User: The target is an HTH luxR-type domain-containing protein from Bacteroidota.

Target sequence: MKKDTKWENITERELEVLDLLSRGYNSKAIAEQLFISPNTVEFHRRQLLKKTESRNIAELIGNAYRQGIL

Starting nanobody, numbered sequentially along the chain: QVQLVESGGGLVQAGDSLRLSCAASGRVFHLYSMGWFRQALGKEREFVAVINGNGGETYYTDSVKGRFTISRDNAKNTVYLQMNSLKPEDTAVYYCARMLGFRTDLEDIIKAVQYWGQGTQVTVSS

Co-folded model of the target and the binder:
């Protein structure tokens, strides 16, 4: 993937969600950990996919590793 | 919001050692790469060292290899630069930097910096 500005726009809350996703947490578990609703977690997941141009969570995690984030 | 605070600078003699510290605020510190840059009087800011989030990968500019070591303590949200065998050429203001992602292309490294610290002066007399 070419380096681009899309990863620059990732928020700290979105990084918290990414971190937990990489550890195998589902949306319900993430919601409990962060004290937010599962719907809010799903919103952050969608933003992560959109901002990073990732098709799914597996690709998102792989892209994060290639960027040196994970 | 995010603050990076350097400390540990000072006046030393050639051959001496110093350790710089950078305390970072903010969440998910362990996912950010951290770097050190320096700027000598009248020169452009230049890359010194970078470390990835978990500390497993480091990269250094050639002039400091073997003398400087970057490290981090994620429990304390702190990154360090151990500077050994200091030379007058190392005299500069040293800046802590936070980046998302780990980069080793020098043209890309400085562009990846999200936040800079205030800087700490290191002066090495002969």

Model: Every structure and effect on binding here is computed, not measured.

User: The first candidate changes the nanobody's Gly101 to Leu and Lys111 to Arg, both in CDR3. Gly101 only grazes the target's Gln67, Gly68 and Ile69, and Lys111 has no steady contact. Is it expected to show weaker binding than the starting design?

Model: No, much better binding is predicted, and this becomes the running best. Leu101 rests against the target's Glu8 and Ile69, while Arg111 finds no steady partner. Leucine plausibly fills space that glycine leaves empty, but the two substitutions cannot be credited separately.

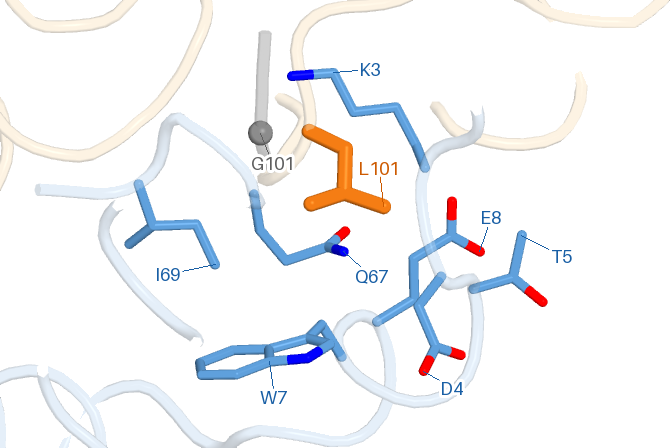
Gly101 to Leu near the target's Trp7, Glu8 and Ile69, with the old side chain gray, the new one orange and target residues blue. The close-ups each come from a single predicted structure, whose polar contacts are dashed; only those that persist from model to model count as bonds in the text.

User: In CDR1, Leu31 lies against the target's Leu15, Asp19 and Leu70. Following Leu31 to Phe, how does the binder compare with the running best?

Model: It is predicted to bind much worse. The ring adds the target's Leu18 and Ile69, but the binder's Arg27 loses the target's Leu34, and its Val28 loses Asp19. The extra bulk may unsettle the loop.

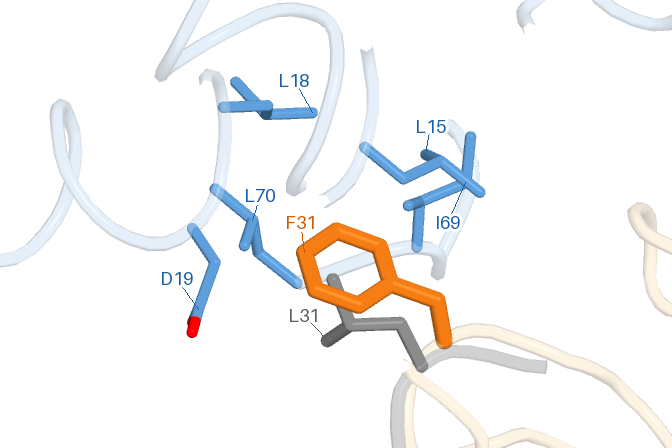
Leu31 to Phe among the target's Leu15, Leu18, Asp19, Ile69 and Leu70.

User: The binder's Val28 nestles against the target's Glu12, Leu15, Glu16 and Asp19. Tell me whether Val28 to Thr gains or loses predicted affinity.

Model: It loses a great deal of predicted affinity. Thr28 merely brushes the target's Glu16, and the binder's Arg27 and Leu31 also lose packing. Threonine has valine's shape with a hydroxyl replacing a methyl, so this spot on the target's helix probably needs a nonpolar group.

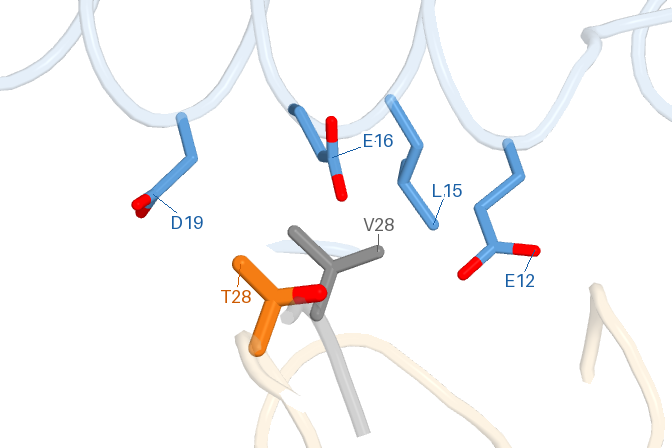
Val28 to Thr beside the target's Glu12, Leu15, Glu16 and Asp19.

User: Arg103 in CDR3 forms a salt bridge with the target's Glu8. Is the Arg103 to Tyr variant predicted to bind more tightly than the running best?

Model: Yes, it is modelled to bind more tightly and becomes the running best. Tyr103 leans on the target's Lys3 and Glu8 and hydrogen-bonds to Glu8. The binder's Arg111 now supplies the salt bridge, and its Leu101 reaches the target's Trp7. The ring apparently adds packing while the charge pairing survives next door.

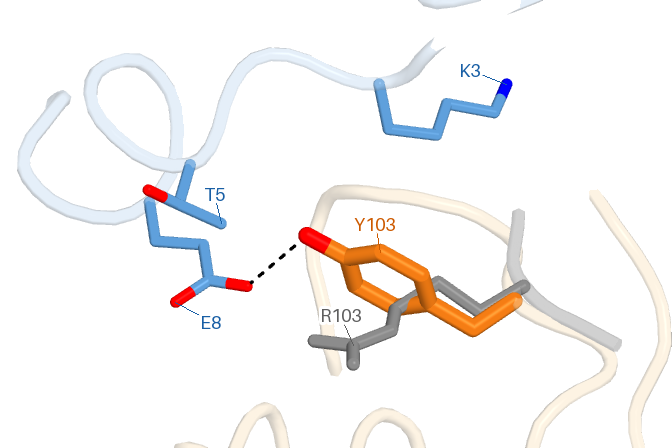
Arg103 to Tyr near the target's Lys3, Thr5 and Glu8.

User: Next come Leu100 to Trp and Tyr103 to Thr together. Leu100 touches the target's Leu15 and Ile69, and Tyr103 holds its Lys3 and Glu8. Is weaker binding expected?

Model: Yes, far weaker binding is predicted. The complex cannot be placed reliably, so there are no new contacts to read. Tryptophan may be too large, threonine too short, or both.

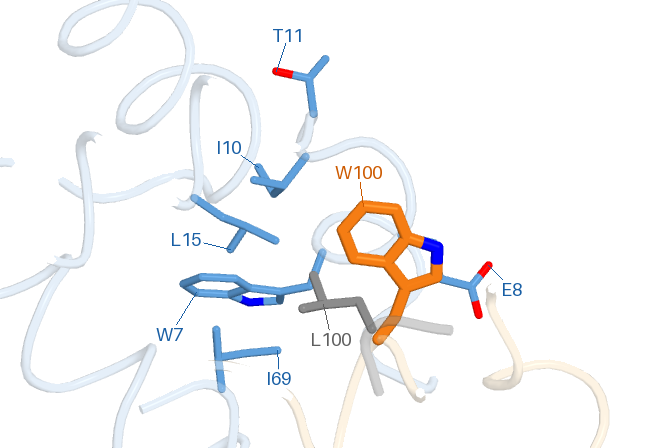
Leu100 to Trp near the target's Trp7, Leu15 and Ile69.

User: Tyr32 in CDR1 rests on the target's Glu12 and Leu15. How does the binder compare after Tyr32 to Leu?

Model: It is expected to bind worse than the running best. Leu32 keeps the target's Leu15 but lets go of Glu12, though that alone does not establish the cause.

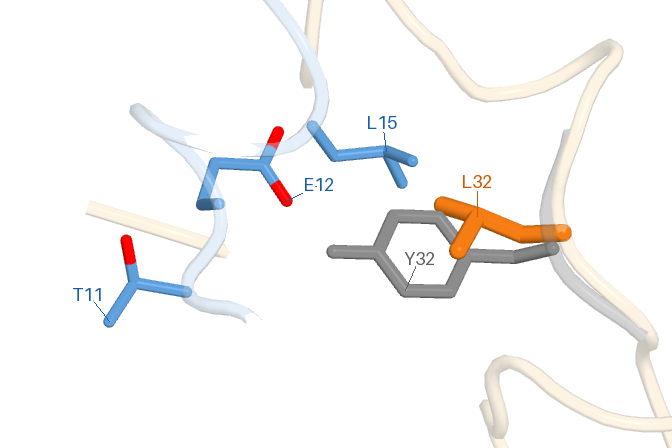
Tyr32 to Leu beside the target's Thr11, Glu12 and Leu15.

User: Take the same tyrosine, against the target's Glu12 and Leu15. Tell me whether Tyr32 to Thr gains or loses computed affinity.

Model: Neither; predicted affinity is about unchanged, and tyrosine stays. Thr32 hardly reaches the target's Leu15, so the ring's contacts seem dispensable. The binder's Leu31 picks up the target's Ile69 and its Leu100 picks up Trp7, which may compensate. The contacts do not clearly explain why threonine fares better than leucine.

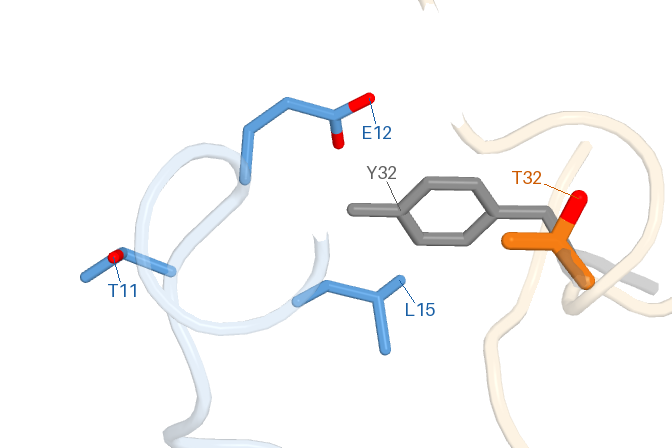
Tyr32 to Thr beside the target's Thr11, Glu12 and Leu15.

User: Now Tyr32 to Arg is paired with Tyr103 to Trp, replacing the rings that touch the target's Glu12 and Leu15, and its Lys3 and Glu8. Is this candidate modelled to bind more tightly?

Model: No, it is predicted to bind much less tightly. Arg32 makes a salt bridge with the target's Glu12, but Trp103 only skims Lys3. The binder shifts, and its Leu100 comes away from the target's Leu15 and Ile69. The new charge pair seems not to offset the lost packing, and either substitution could be responsible.

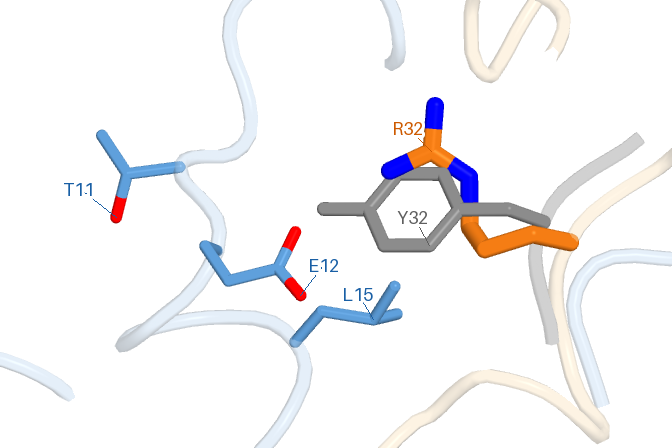
Tyr32 to Arg beside the target's Thr11, Glu12 and Leu15.

User: Leu106 in CDR3 makes no lasting contact with the target. Is the Leu106 to Glu variant expected to bind less well?

Model: No, better binding is predicted, and this becomes the running best. Glu106 also stays clear of the target, so contacts do not explain the gain. A charged side chain might suit the loop's shape or its exposure to water.

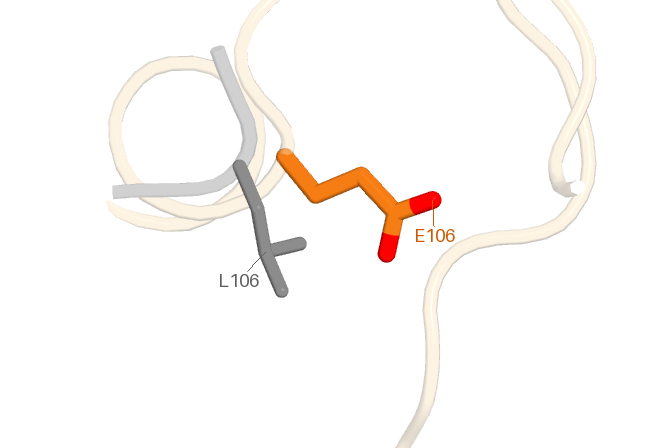
Leu106 to Glu, with no target residue close enough to draw.

User: The binder's Ala112 just grazes the target's Glu8. Following Ala112 to Tyr, how does modelled binding compare?

Model: It is predicted to be much worse. Tyr112 presses against the target's Glu8, which loses both its contact with the binder's Leu101 and its salt bridge with Arg111. The ring probably crowds out better partners.

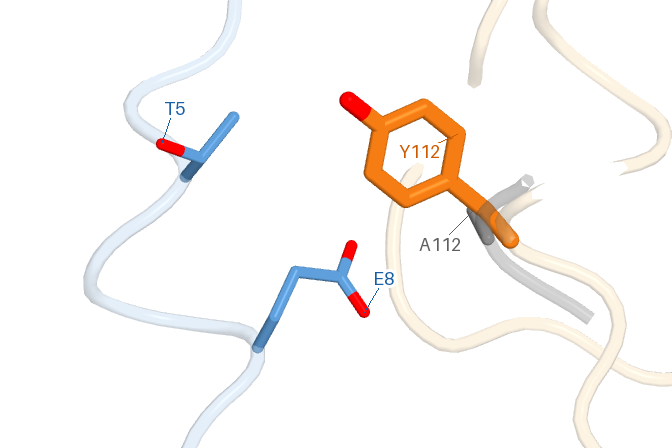
Ala112 to Tyr near the target's Thr5 and Glu8.

User: Back to the binder's Val28, seated on the target's Glu12, Leu15, Glu16 and Asp19. Tell me whether Val28 to His gains or loses predicted affinity.

Model: Computed affinity drops sharply, and no dependable binding arrangement emerges. Histidine is larger and more polar than valine, so, as with threonine, the result suggests a site suited to a compact, nonpolar side chain.

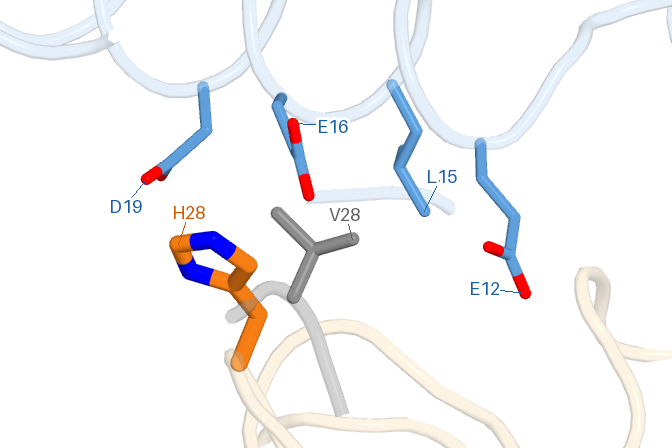
Val28 to His beside the target's Glu12, Leu15, Glu16 and Asp19.

User: Ile110 in CDR3 has no steady partner on the target. Is the Ile110 to Leu variant predicted to bind more tightly?

Model: No, it is expected to bind about as tightly, so isoleucine stays. Leu110 likewise makes no lasting contact, and exchanging similar hydrophobic residues here probably changes little.

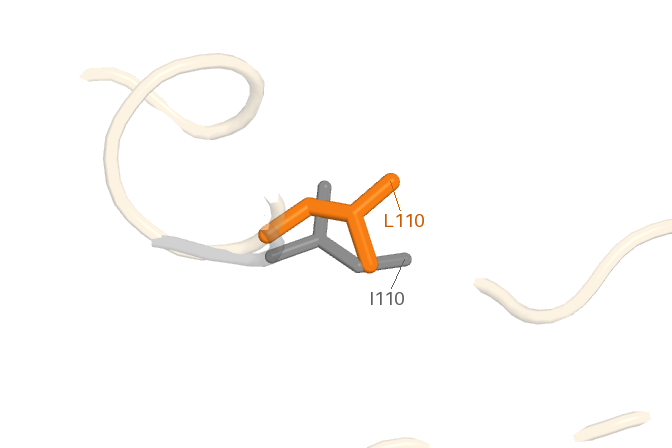
Ile110 to Leu, with no target residue near enough to show.

User: Another candidate combines Leu100 to Phe, where leucine meets the target's Leu15 and Ile69, with Tyr103 to Leu, where tyrosine meets its Lys3 and Glu8. Is weaker binding predicted?

Model: Yes, much weaker binding is expected, with no trustworthy placement on the target. Phenylalanine may overfill its site, and leucine cannot make tyrosine's hydrogen bond. As with the earlier pair at these positions, the effects cannot be separated.

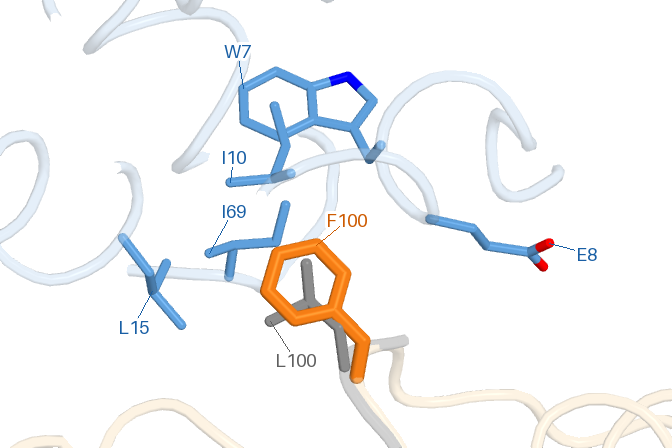
Leu100 to Phe near the target's Trp7, Leu15 and Ile69.

User: How does the binder compare after Leu100 to Val alone, shortening the side chain that touches the target's Leu15 and Ile69?

Model: It is modelled to bind comparably, and leucine is retained. Val100 keeps the target's Ile69 but no longer reaches Leu15. A smaller aliphatic residue seems sufficient, perhaps because CDR1 also covers that leucine.

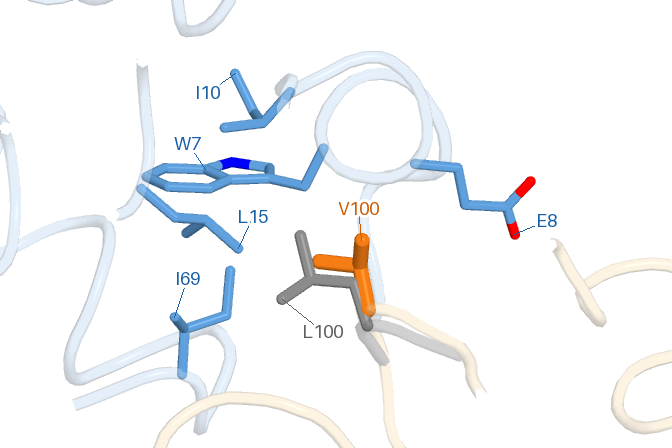
Leu100 to Val near the target's Trp7, Leu15 and Ile69.

User: Gly26 in CDR1 lightly brushes the target's Glu12. Tell me whether Gly26 to Ser gains or loses computed affinity.

Model: Neither; predicted affinity is much the same, so glycine stays. Ser26 hydrogen-bonds to the target's Glu12, while the binder's Tyr32 loses its contact with that residue. The two effects may cancel.

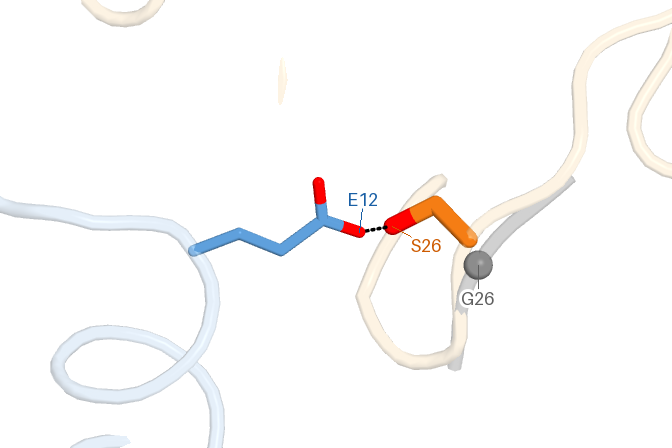
Gly26 to Ser beside the target's Glu12.

User: The binder's Arg111 has its salt bridge with the target's Glu8. Is the Arg111 to Pro variant modelled to bind more tightly?

Model: No, it is predicted to bind far less tightly. Pro111 has no steady contact with the target. Proline removes the charge and restricts the backbone, so the cost could come from the missing salt bridge, a distorted CDR3, or both.

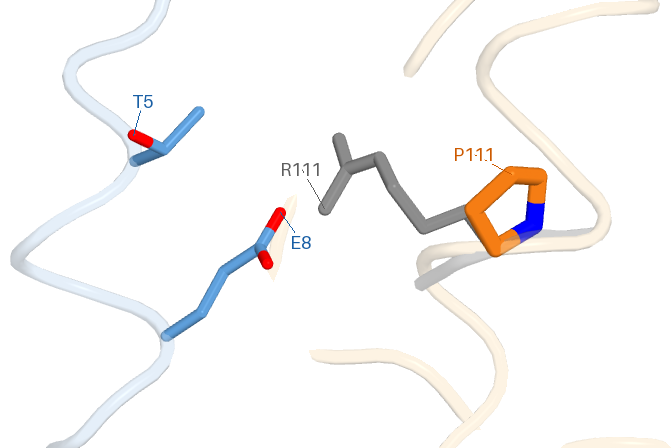
Arg111 to Pro near the target's Thr5 and Glu8.

User: Consider Leu101 to Asn with Tyr103 to Asn. Leu101 lies against the target's Trp7, Glu8 and Ile69, and Tyr103 engages its Lys3 and Glu8. Is this candidate expected to show weaker binding?

Model: Yes, far weaker binding is predicted. Asn101 touches the target's Lys3 instead, and Asn103 meets Lys2 and Lys3, hydrogen-bonding to the Lys3 backbone. The binder's Arg111 also loses its salt bridge. Together, these small polar residues seem to give up the hydrophobic patch and the hold on the target's Glu8.

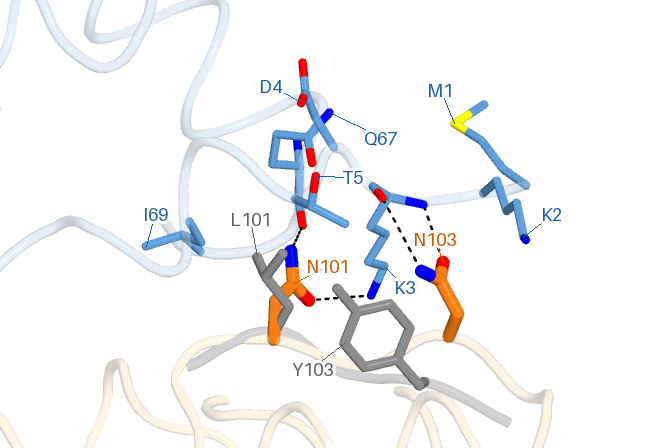
Leu101 to Asn and Tyr103 to Asn near the target's Lys2, Lys3 and Ile69.

User: Leu31 touches the target's Leu15, Asp19 and Leu70, and Leu101 touches its Trp7, Glu8 and Ile69. Following Leu31 to Val and Leu101 to Ile, how does the binder compare?

Model: It is expected to bind much worse. Val31 keeps the target's Leu15 and gains Ile69 but loses Asp19 and Leu70, while Ile101 trades the target's Ile69 for Lys3. Both remain hydrophobic, so length and branching probably matter, though neither substitution can be singled out.

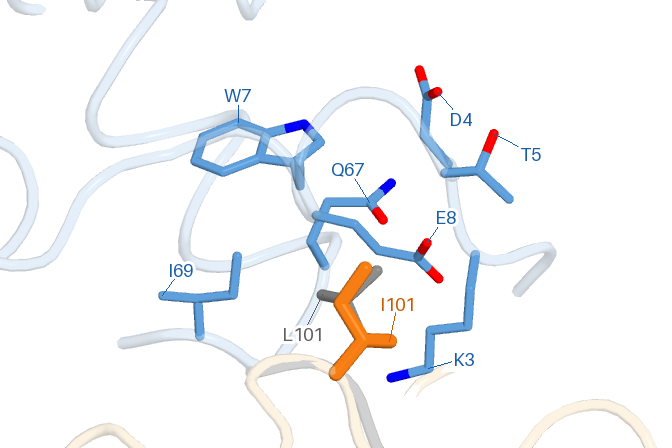
Leu101 to Ile near the target's Lys3, Trp7, Glu8 and Ile69.

User: Which design is best overall?

Model: The one carrying Gly101 to Leu, Arg103 to Tyr, Leu106 to Glu and Lys111 to Arg. It is predicted to bind far better than the start, with a confidently modelled interface.

Final sequence: QVQLVESGGGLVQAGDSLRLSCAASGRVFHLYSMGWFRQALGKEREFVAVINGNGGETYYTDSVKGRFTISRDNAKNTVYLQMNSLKPEDTAVYYCARMLLFYTDEEDIIRAVQYWGQGTQVTVSS

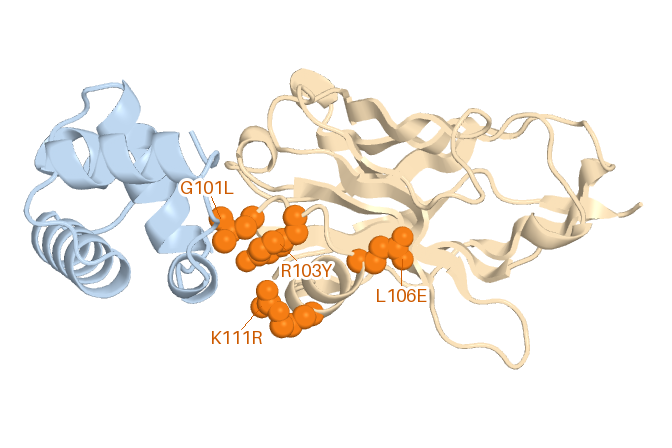
The whole final complex, with the target pale blue, the binder pale orange and side chains that differ from the start as orange spheres.

User: What does this target want from a binder?

Model: The predictions favor well-fitted aliphatic side chains over the target's Trp7, Leu15, Ile69 and Leu70. On the binder, that means compact, nonpolar valine at 28, leucine at 31 and 101, and leucine or valine at 100.

They also favor partners for the target's acidic residues. Its Glu8 takes packing and a hydrogen bond from the binder's Tyr103 and a salt bridge from Arg111, while its Glu12 pairs with the binder's Arg98. That arginine and the binder's Arg27, which lies against the target's Glu16 and Leu34, are never varied, so their importance is untested. Binder position 32 accepts tyrosine or threonine better than leucine, and glutamate is preferred to leucine at 106 without any steady contact.

The predictions argue against polar residues at binder position 28, aromatic bulk at 31 or 112, and proline at 111. Rings at 100, asparagine or isoleucine at 101, and replacements for Tyr103 also look unfavorable, though only in paired substitutions. An added contact is not favored when it displaces the packing and charge pairing already in place.